# Side-chain swaps in a minibinder against a LytR/AlgR response regulator

The starting design was a helical minibinder of 68 residues, lying with its third helix against a DNA-binding LytR/AlgR family response regulator from *Faecalicoccus acidiformans*.

Target sequence: MILKILILDDNKEESEKTKCLCEKILITCNIKYQIYLANSGNVYQHSLKNIDLMIMETKFDAIDGFELAKALRRRFPEIQLCFMTNDKDRTDQGYSVHALHYLYKSSQNDYLVSNLRTILYENYFIYSGFKDKRVSIYPIHYYEIYYVEYIDRHSRLHMRGRRDQNTTYSLHYWIKKLESTWFVQTYRSYIVNLLWVKQYDRKEKMITMSNGDKIPVSLMYRNHFESSYYKLKEMFAKKQGNYENTCYSFLSCCKHYFPLALDESITLAQKHNCPN

Starting binder: MLSKAELERLSRRLLEKLESIRRSGKIPTPEDIREFKSKNNIDELEFVEVIGALQKRGIDVIELMKKR

In silico complex, binder last:
């Protein structure tokens, strides 16, 4: 999966700074990405329906960034919008942007990095997904899938918070579709969402999912599963620096939704071949 | 997305409006822009297309909204 980001700012220097900041975060987290730079004169030339996240200024000389955000919401409801601006608006009109993410470029670097990381993780792990009418008439987000099971010449998506989906797609189709995500094959008939692994028992070769389902890990897949699982745990186990006080920290939200983001001590003990 | 014909028409109308205001000795205001968008039933994204078309022709809408 490739996270597609468009940065919309008439100031080229500021656009490049924002791009560099995003790249630093995304590379550190091993997230594949494509970043496009646009300005108010050329943004319409981009294929906006293919953009996952737009990071945009609020202030442009001839246009209203908030009205542009409203127009984008109406025409591209799947695109996520984040404001990034230096302007601490001093007008009496005020900025009520709680429906959108809002970042100040003038913030201290560590604070800005932490909040931007939360937004990028949210877009990568929570809002990512696909539309396929052969699977469901509604969009499917990857975080809604516990695991894929292949049974009786059908594949079943075991879903979180909605009805399970049955399709005629092969397991090979899902292996290819999910290969660049955090899903990992553990058995010839199972592909597991690592975000929903509650417990891994290496001795019994079993995974317990957050919904209580138990899934085997065969020797053929064990090394790849363990490598991917512990790499993902490391990613979520890191503490935010000086920005622990942010109201909507994605890492804090991830710990609530994803049991993988556990205490560093528990994670390290499990990684080093400790019992269950 | 505006069609090529609509974009050309709207670009001309915007330029004519802004220049007409300047010929009267006034400076175009954000309200004049809002009125233009409303009368032509275009949203902000469509307006971005219009100002982009003018910029490609070497016409800077921002300069038309400033004192000389």
């Amino acid at each position: 999966m490739i996270l597609k980001i468009l940065i919309l700012d008439d100031n080229k220097e500021e656009s490049e700074k924002t791009k560099c900041l995003c790249e630093k975060i995304l590379i550190t987290c091993n997230i594949k990405y494509q970043i496009y730079l646009a300005n108010s004169g050329n943004v319409y030339q981009h294929s906006l329906k293919n953009i996952d996240l737009m990071i945009m200024e609020t202030k442009f000389d001839a246009i209203d960034g908030f009205e542009l955000a409203k127009a984008l919401r109406r025409r591209f409801p799947e695109i996520q919008l984040c404001f990034m601006t230096n302007d601490k608006d001093r007008t009496d009109q005020g900025y009520s942007v709680h429906a959108l993410h809002y970042l100040y470029k003038s913030s201290q670097n560590d604070y800005l990095v932490s909040n931007l990381r939360t937004i990028l993780y949210e877009n990568y792990f929570i809002y990512s997904g696909f539309k396929d009418k052969r699977v469901s008439i509604y969009p499917i987000h990857y975080y809604e899938i516990y695991y894929v099971e292949y049974i009786d010449r059908h594949s079943r998506l075991h879903m979180r918070g909605r009805r399970d989906q049955n399709t005629t797609y092969s397991l090979h189709y899902w292996i290819k579709k999910l290969e660049s995500t955090w899903f990992v094959q553990t058995y010839r008939s199972y592909i597991v969402n690592l975000l929903w692994v509650k417990q891994y028992d290496r001795k019994e070769k079993m995974i317990t999912m957050s919904n209580g389902d138990k899934i085997p890990v065969s020797l053929m897949y064990r090394n790849h599963f363990e490598s991917s699982y512990y790499k993902l745990k490391e990613m979520f186990a890191k503490k935010q620096g000086n920005y622990e006080n942010t109201c909507y920290s994605f890492l804090s939200c991830c710990k609530h939704y994803f049991p993988l983001a556990l205490d560093e001590s528990i994670t390290l003990a499990q990684k080093h071949n400790c019992p269950n | 997305m505006l069609s090529k014909a609509e974009l050309e028409r709207l670009s001309r109308r915007l330029l004519e409006k802004l220049e007409s205001i300047r010929r009267s000795g006034k400076i175009p205001t954000p309200e004049d822009i809002r009125e233009f968008k409303s009368k032509n039933n275009i949203d902000e994204l469509e307006f971005v297309e219009v100002i982009g078309a003018l910029q490609k022709r070497g016409i800077d809408v921002i300069e038309l909204m400033k004192k000389r």

The binder's Glu44, Leu45, Phe47 and Val48 covered a largely hydrophobic target patch that included Ile63, Leu68 and Leu72. At the edges, binder Glu49 and Lys56 met the target's Tyr44, and Ile62, on the fourth helix, rested against the target's Asp61.

All structures and outcomes here were computed, and none was checked by experiment. Each trial made swaps in the best binder so far, called the parent sequence, and was compared with it.

## Trial 1: Glu44 to Leu, Leu45 to Phe, Glu49 to Asn, Ile51 to Leu

Binder Glu44 had lain against the target's Ile63, Glu67 and Leu68 and hydrogen-bonded to its Asp64 backbone. Leu45 had touched target Leu68, Leu72 and Arg75, Glu49 had met target Tyr44, and Ile51 had grazed target Ala62 and Ile63.

The variant was far less likely to bind, by the model, and could not be placed reliably. Leucine's side chain cannot make that hydrogen bond, and phenylalanine may have crowded the patch, but the effects were inseparable.

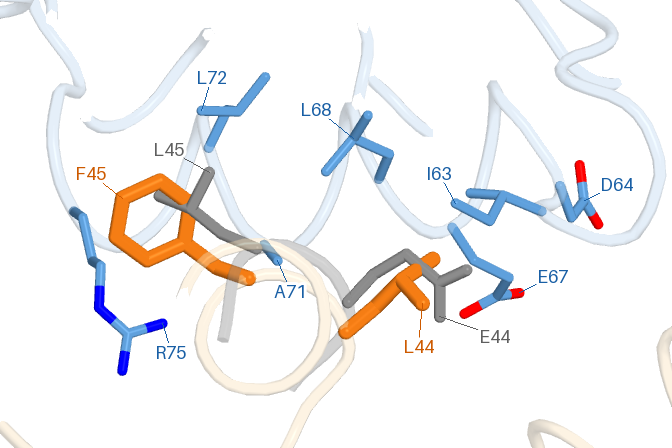
Leu45 to Phe and Glu44 to Leu near target Ile63, Leu68 and Leu72, with old side chains gray, new ones orange and target residues blue. Dashes in these pictures mark polar contacts in a single prediction; the description keeps to bonds found in a majority of the models.

## Trial 2: Glu44 to Gln, Ile62 to Leu

Binder Glu44 had supplied the hydrogen bond to the target's Asp64, while Ile62 had touched its Asp61.

Conservative as they were, these swaps underperformed badly in silico, leaving no dependable pose. Glutamine keeps glutamate's shape without its charge, so the carboxylate may have mattered.

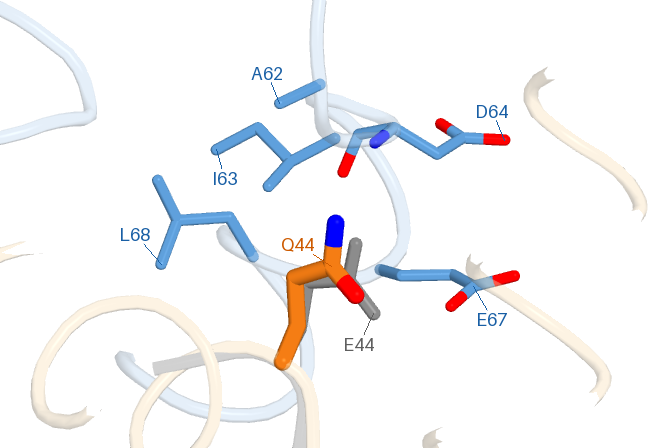
Glu44 to Gln beside target Ile63, Asp64, Glu67 and Leu68.

## Trial 3: Arg34 to Lys, Lys37 to Met, Ile51 to Met, Ile62 to Leu

Binder Arg34 and Lys37, on the second helix, had made no lasting contact. Ile51 had brushed the target's Ala62 and Ile63, and Ile62 had leaned on its Asp61.

This combination greatly outperformed the start in silico and became the parent sequence. Met37 reached target Ile63, Met51 lay over target Ser40 and Gly41, and Leu62 skimmed the nearby loops, while Lys34 stayed uninvolved. Binder Leu45 added target Tyr44 and Ala71. Binder Glu44 lost its hydrogen bond and sat near the like-charged target Glu67.

The flexible, nonpolar methionines plausibly widened the contact surface, though neither was tested alone. Leu62 was tolerated here, casting suspicion on Gln44 in trial 2.

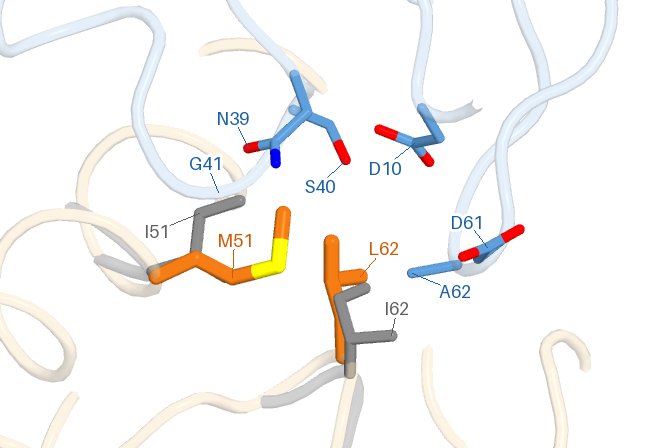
Ile62 to Leu and Ile51 to Met near target Ser40, Gly41 and Asp61, with the old binder laid onto the new pose.

## Trial 4: Pro30 to Ala, Asp43 to Ala, Leu45 to Met, Gln55 to Met

In the parent sequence, Asp43 formed salt bridges with the target's Arg74 and Arg75, and Leu45 nestled among its Tyr44, Leu68, Ala71, Leu72, Arg75 and Phe76. Gln55 hydrogen-bonded to the target's Asn42 backbone, and Pro30 grazed its Asp61 and Ala62.

Binding became much less likely, by the model, and no clear pose emerged. Removing the charge pairing while reshaping the central leucine probably cost too much.

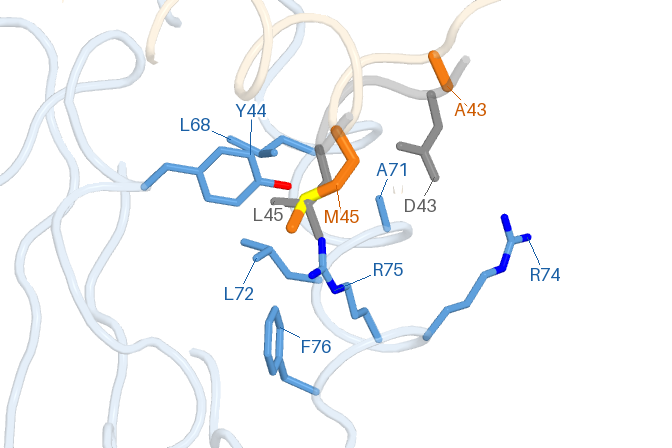
Leu45 to Met and Asp43 to Ala near target Leu72, Arg74 and Arg75.

## Trial 5: Pro30 to Glu, Glu44 to Val, Gln55 to Leu, Leu62 to Phe

Binder Pro30 and Leu62 had lightly touched the target's Asp61 and Ala62. Glu44 had rested on target Ile63, Glu67 and Leu68, and Gln55 on target Asn42.

In silico, the variant fell far short of the parent sequence, with its position unresolved. Glu30 may have repelled target Asp61, and valine is poorly suited to a helix.

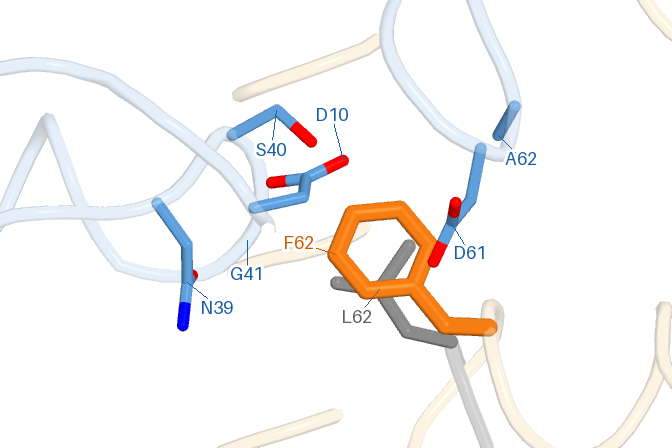
Leu62 to Phe near target Asn39, Gly41, Asp61 and Ala62.

## Trial 6: Asp43 to Gln, Glu44 to Asn, Glu46 to Tyr, Leu62 to Trp

Binder Asp43 and Glu46 had both paired with the target's Arg75, and Asp43 also with Arg74. Glu44 had adjoined target Leu68, and Leu62 had skimmed the target's loops.

The model rated binding far less likely and found no convincing placement. Stripping the acids from a stretch facing arginines was a plausible cause, as was tryptophan's bulk.

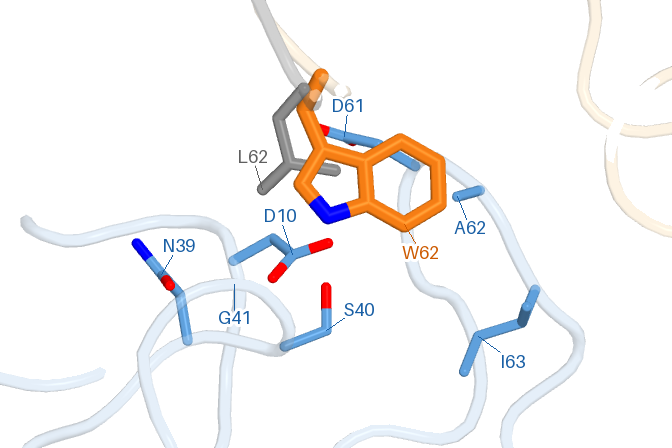
Leu62 to Trp near target Asn39, Asp61 and Ala62, with the variant laid onto the earlier pose.

## Trial 7: Asp43 to Glu, Glu46 to Asp, Val48 to Ile, Gln55 to Ser

The binder's two acids had engaged the target's arginines, Val48 had touched its Ser40 and Tyr44, and Gln55 its Asn42.

The result underperformed by a wide margin in silico. The salt bridges survived, Ile48 met target Val43, Ile63 and Leu68, and Ser55 hydrogen-bonded to target Tyr44. However, binder Leu45 and Glu49 left that tyrosine, and Met37 left target Ile63. Retaining the charges apparently could not offset the shifted packing.

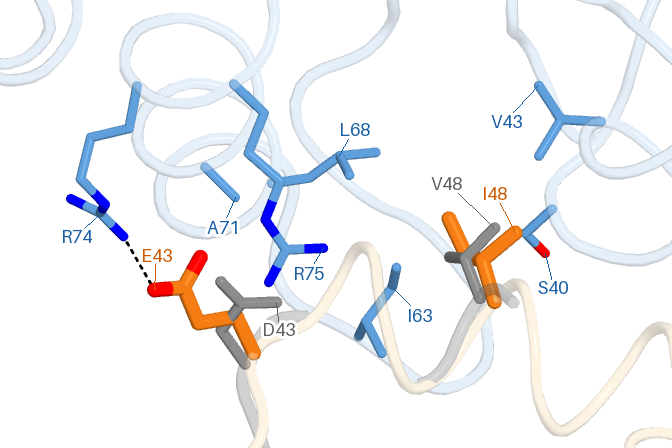
Val48 to Ile and Asp43 to Glu near target Ile63, Leu68, Arg74 and Arg75.

## Trial 8: Met1 to Ile, Ile33 to Trp, Asp43 to Glu, Glu46 to Trp

Binder Met1 had brushed the target's Tyr44, and Ile33 its Ala62 and Ile63. Asp43 and Glu46 had held the salt bridges.

By the model, this binder was much less likely to bind. Ile1 reached target Arg75 and Trp33 target Ala62, but Glu43 made only glancing contact and Trp46 nothing stable. Binder Met37 and Met51 lost target Ile63 and Gly41, respectively. The added packing probably did not repay these losses.

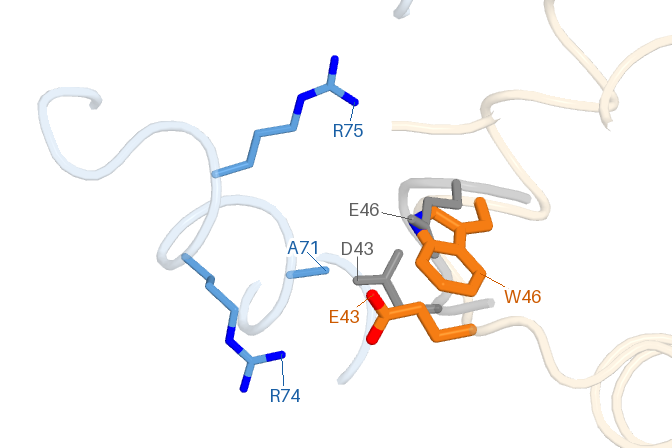
Asp43 to Glu and Glu46 to Trp near target Ala71, Arg74 and Arg75.

## Trial 9: Glu46 to Asn, Leu62 to Met

Binder Glu46 had paired with the target's Arg75, while Leu62 had sat loosely by its loops.

The pair underperformed heavily in silico. Asn46 hydrogen-bonded to target Arg75, Met62 settled on target Asp61 and Ala62, and binder Met37 again lost target Ile63. A neutral hydrogen bond may have been a poor substitute for a salt bridge.

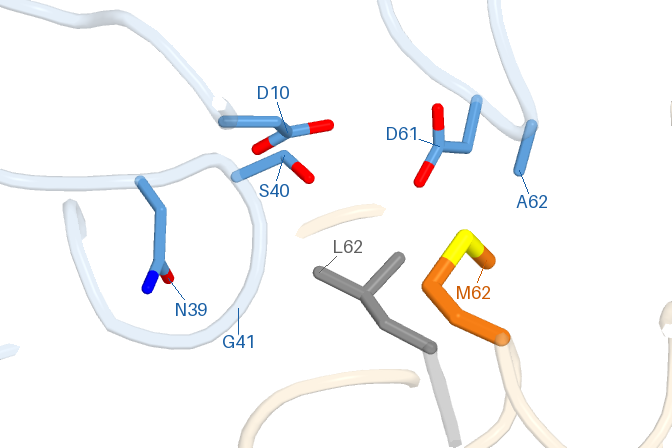
Leu62 to Met near target Gly41, Asp61 and Ala62.

## Trial 10: Leu45 to Glu, Phe47 to Trp

Binder Leu45 had filled the patch around the target's Leu68 and Leu72, and Phe47 had covered its Ile63.

Modelled binding became far less likely, with no trustworthy pose. Burying a carboxylate among leucines is costly, and the larger ring may also have fitted poorly.

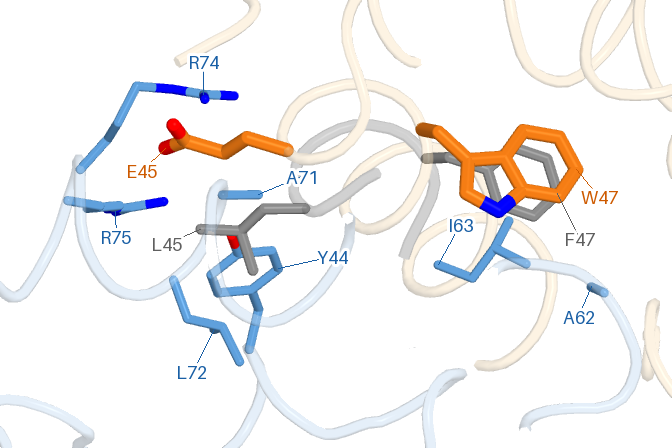
Leu45 to Glu and Phe47 to Trp near target Tyr44, Ile63 and Leu72.

## Trial 11: Met51 to Glu, Gly52 to Glu

Binder Met51 had covered the target's Ser40 and Gly41, with Gly52 just reaching that same glycine.

This variant trailed the parent sequence badly in silico and found no definite position. So close an approach probably left little room for charged side chains and their water.

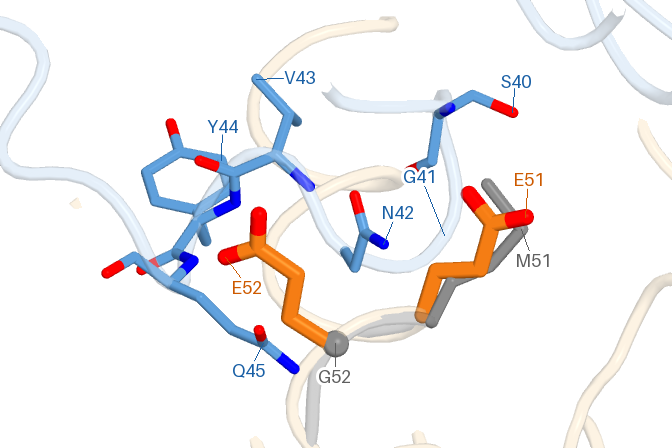
Met51 to Glu and Gly52 to Glu near target Ser40, Gly41 and Gln45, with the variant laid onto the earlier pose.

## Trial 12: Leu62 to Val, Met65 to Glu

On the binder's fourth helix, Leu62 had skimmed the target's loops and Met65 had rested on its Ala62.

The model made binding much less likely. Neither new residue kept a lasting contact, binder Met37 lost target Ile63, and Leu45 and Val48 lost target Tyr44. Valine was perhaps too short, and glutamate unwelcome near target Asp61.

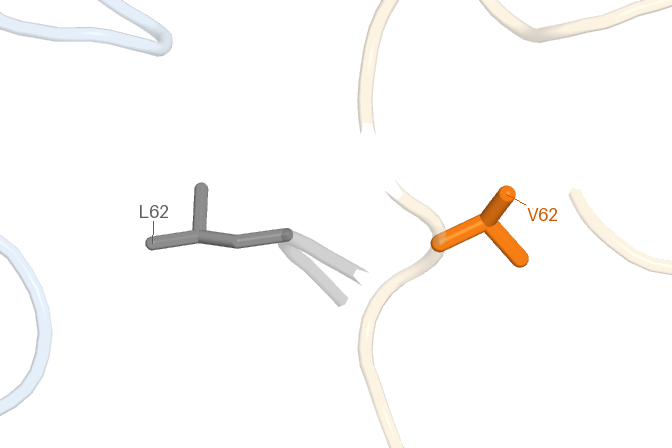
Leu62 to Val, with the old binder laid onto the new pose and no target residues drawn.

## Trial 13: Met1 to Ala, Met37 to Lys, Glu44 to Asp, Glu49 to Phe

Binder Met37 and Glu44 had shared the target's Ile63. Glu49 had touched its Tyr44, as had Met1, faintly.

Together the swaps underperformed markedly in silico. Asp44 regained the hydrogen bond to the target's Asp64 backbone and Phe49 stayed on its Tyr44, but Lys37 only grazed the target and Ala1 disengaged. Binder Leu45 lost target Tyr44, and Met51 lost target Gly41. Nonpolar coverage may have mattered more than the recovered bond.

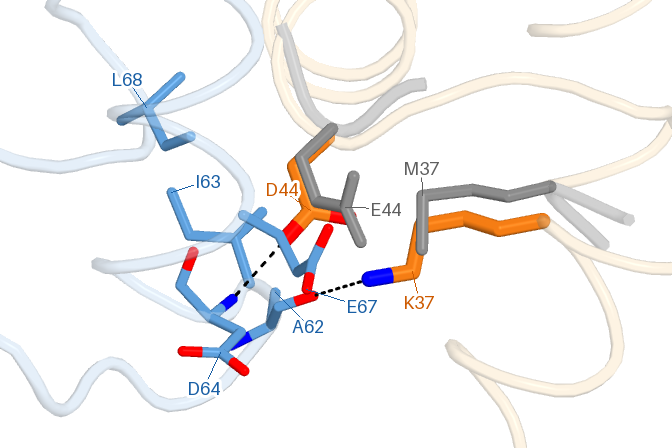
Glu44 to Asp and Met37 to Lys near target Ile63, Asp64 and Glu67.

## Trial 14: Glu44 to Lys, Leu45 to Asp

Binder Glu44 had sat close to the target's Glu67, and Leu45 against its Leu68 and Leu72.

The variant was far less likely to bind, by the model, and its placement was uncertain. Lysine might have paired with target Glu67, but any benefit was probably swamped by putting aspartate in the hydrophobic patch.

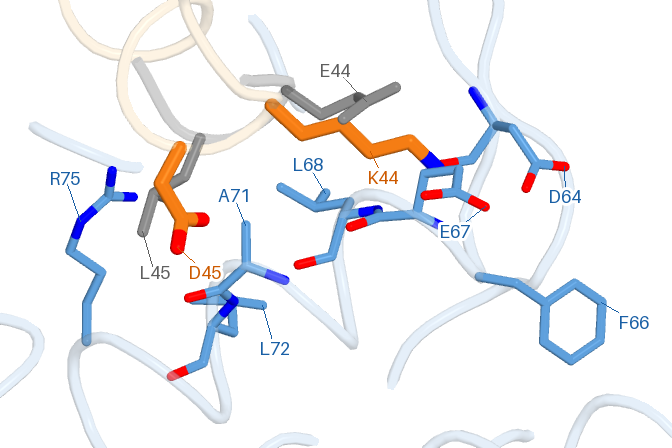
Leu45 to Asp and Glu44 to Lys near target Glu67, Leu68 and Leu72, with the variant laid onto the earlier pose.

## Trial 15: Ile33 to Met, Gln55 to Tyr

Binder Ile33 had brushed the target's Ala62 and Ile63, and Gln55 had hydrogen-bonded to its Asn42 backbone.

This pair outperformed the parent sequence in silico and was kept. Tyr55 gave up the hydrogen bond but lay against target Asn42 and Gln45, while Met33 only grazed target Ala62. The binder's Gly52 backbone gained a hydrogen bond to target Gln45, and Leu62 closed onto target Asn39 and Gly41. The broad ring may have seated this edge better, though the swaps were not tested separately.

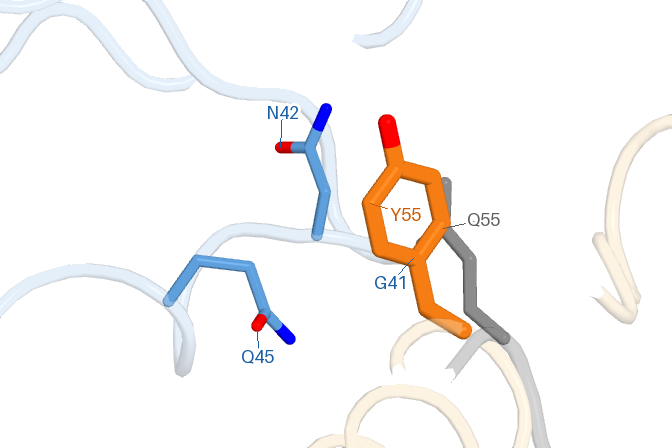
Gln55 to Tyr beside target Gly41, Asn42 and Gln45.

## The resulting design

The best design carried the swaps from trials 3 and 15: Ile33 to Met, Arg34 to Lys, Lys37 to Met, Ile51 to Met, Gln55 to Tyr and Ile62 to Leu. It was far more likely to bind than the start, by the model, and its interface was confidently predicted.

Final binder: MLSKAELERLSRRLLEKLESIRRSGKIPTPEDMKEFMSKNNIDELEFVEVMGALYKRGIDVLELMKKR

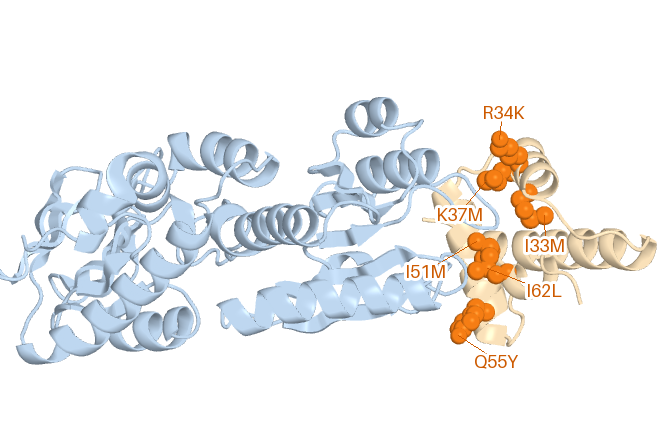
The final complex, with the target pale blue, the binder pale orange and side chains that differ from the start as orange spheres.

## What this target wants from a binder

Because swaps always came in groups, these preferences are inferences. The predictions favored leucine at binder position 45, in the target's hydrophobic patch around Leu68 and Leu72, and glutamate at 44. Every variant replacing either underperformed, and only the one with Asp44 kept a defined pose.

Around that center, they favored nonpolar cover: binder Met37 and Phe47 on target Ile63, Val48 on target Ser40 and Tyr44, and Met51, Leu62 and Met65 along the target's loops. At one edge they favored binder Tyr55 against target Asn42 and Gln45, with Gly52 allowing a close approach. At the other they favored acids facing the target's arginines, particularly binder Asp43. Glu46 also seemed worth keeping, although its salt bridge was not evident in the final model.

The predictions argued against adding charge at binder positions 45, 51, 52 or 65, against neutralizing the acids at 43, 44 and 46, and against gaining a local contact at the expense of packing on the target's Ile63 and Tyr44.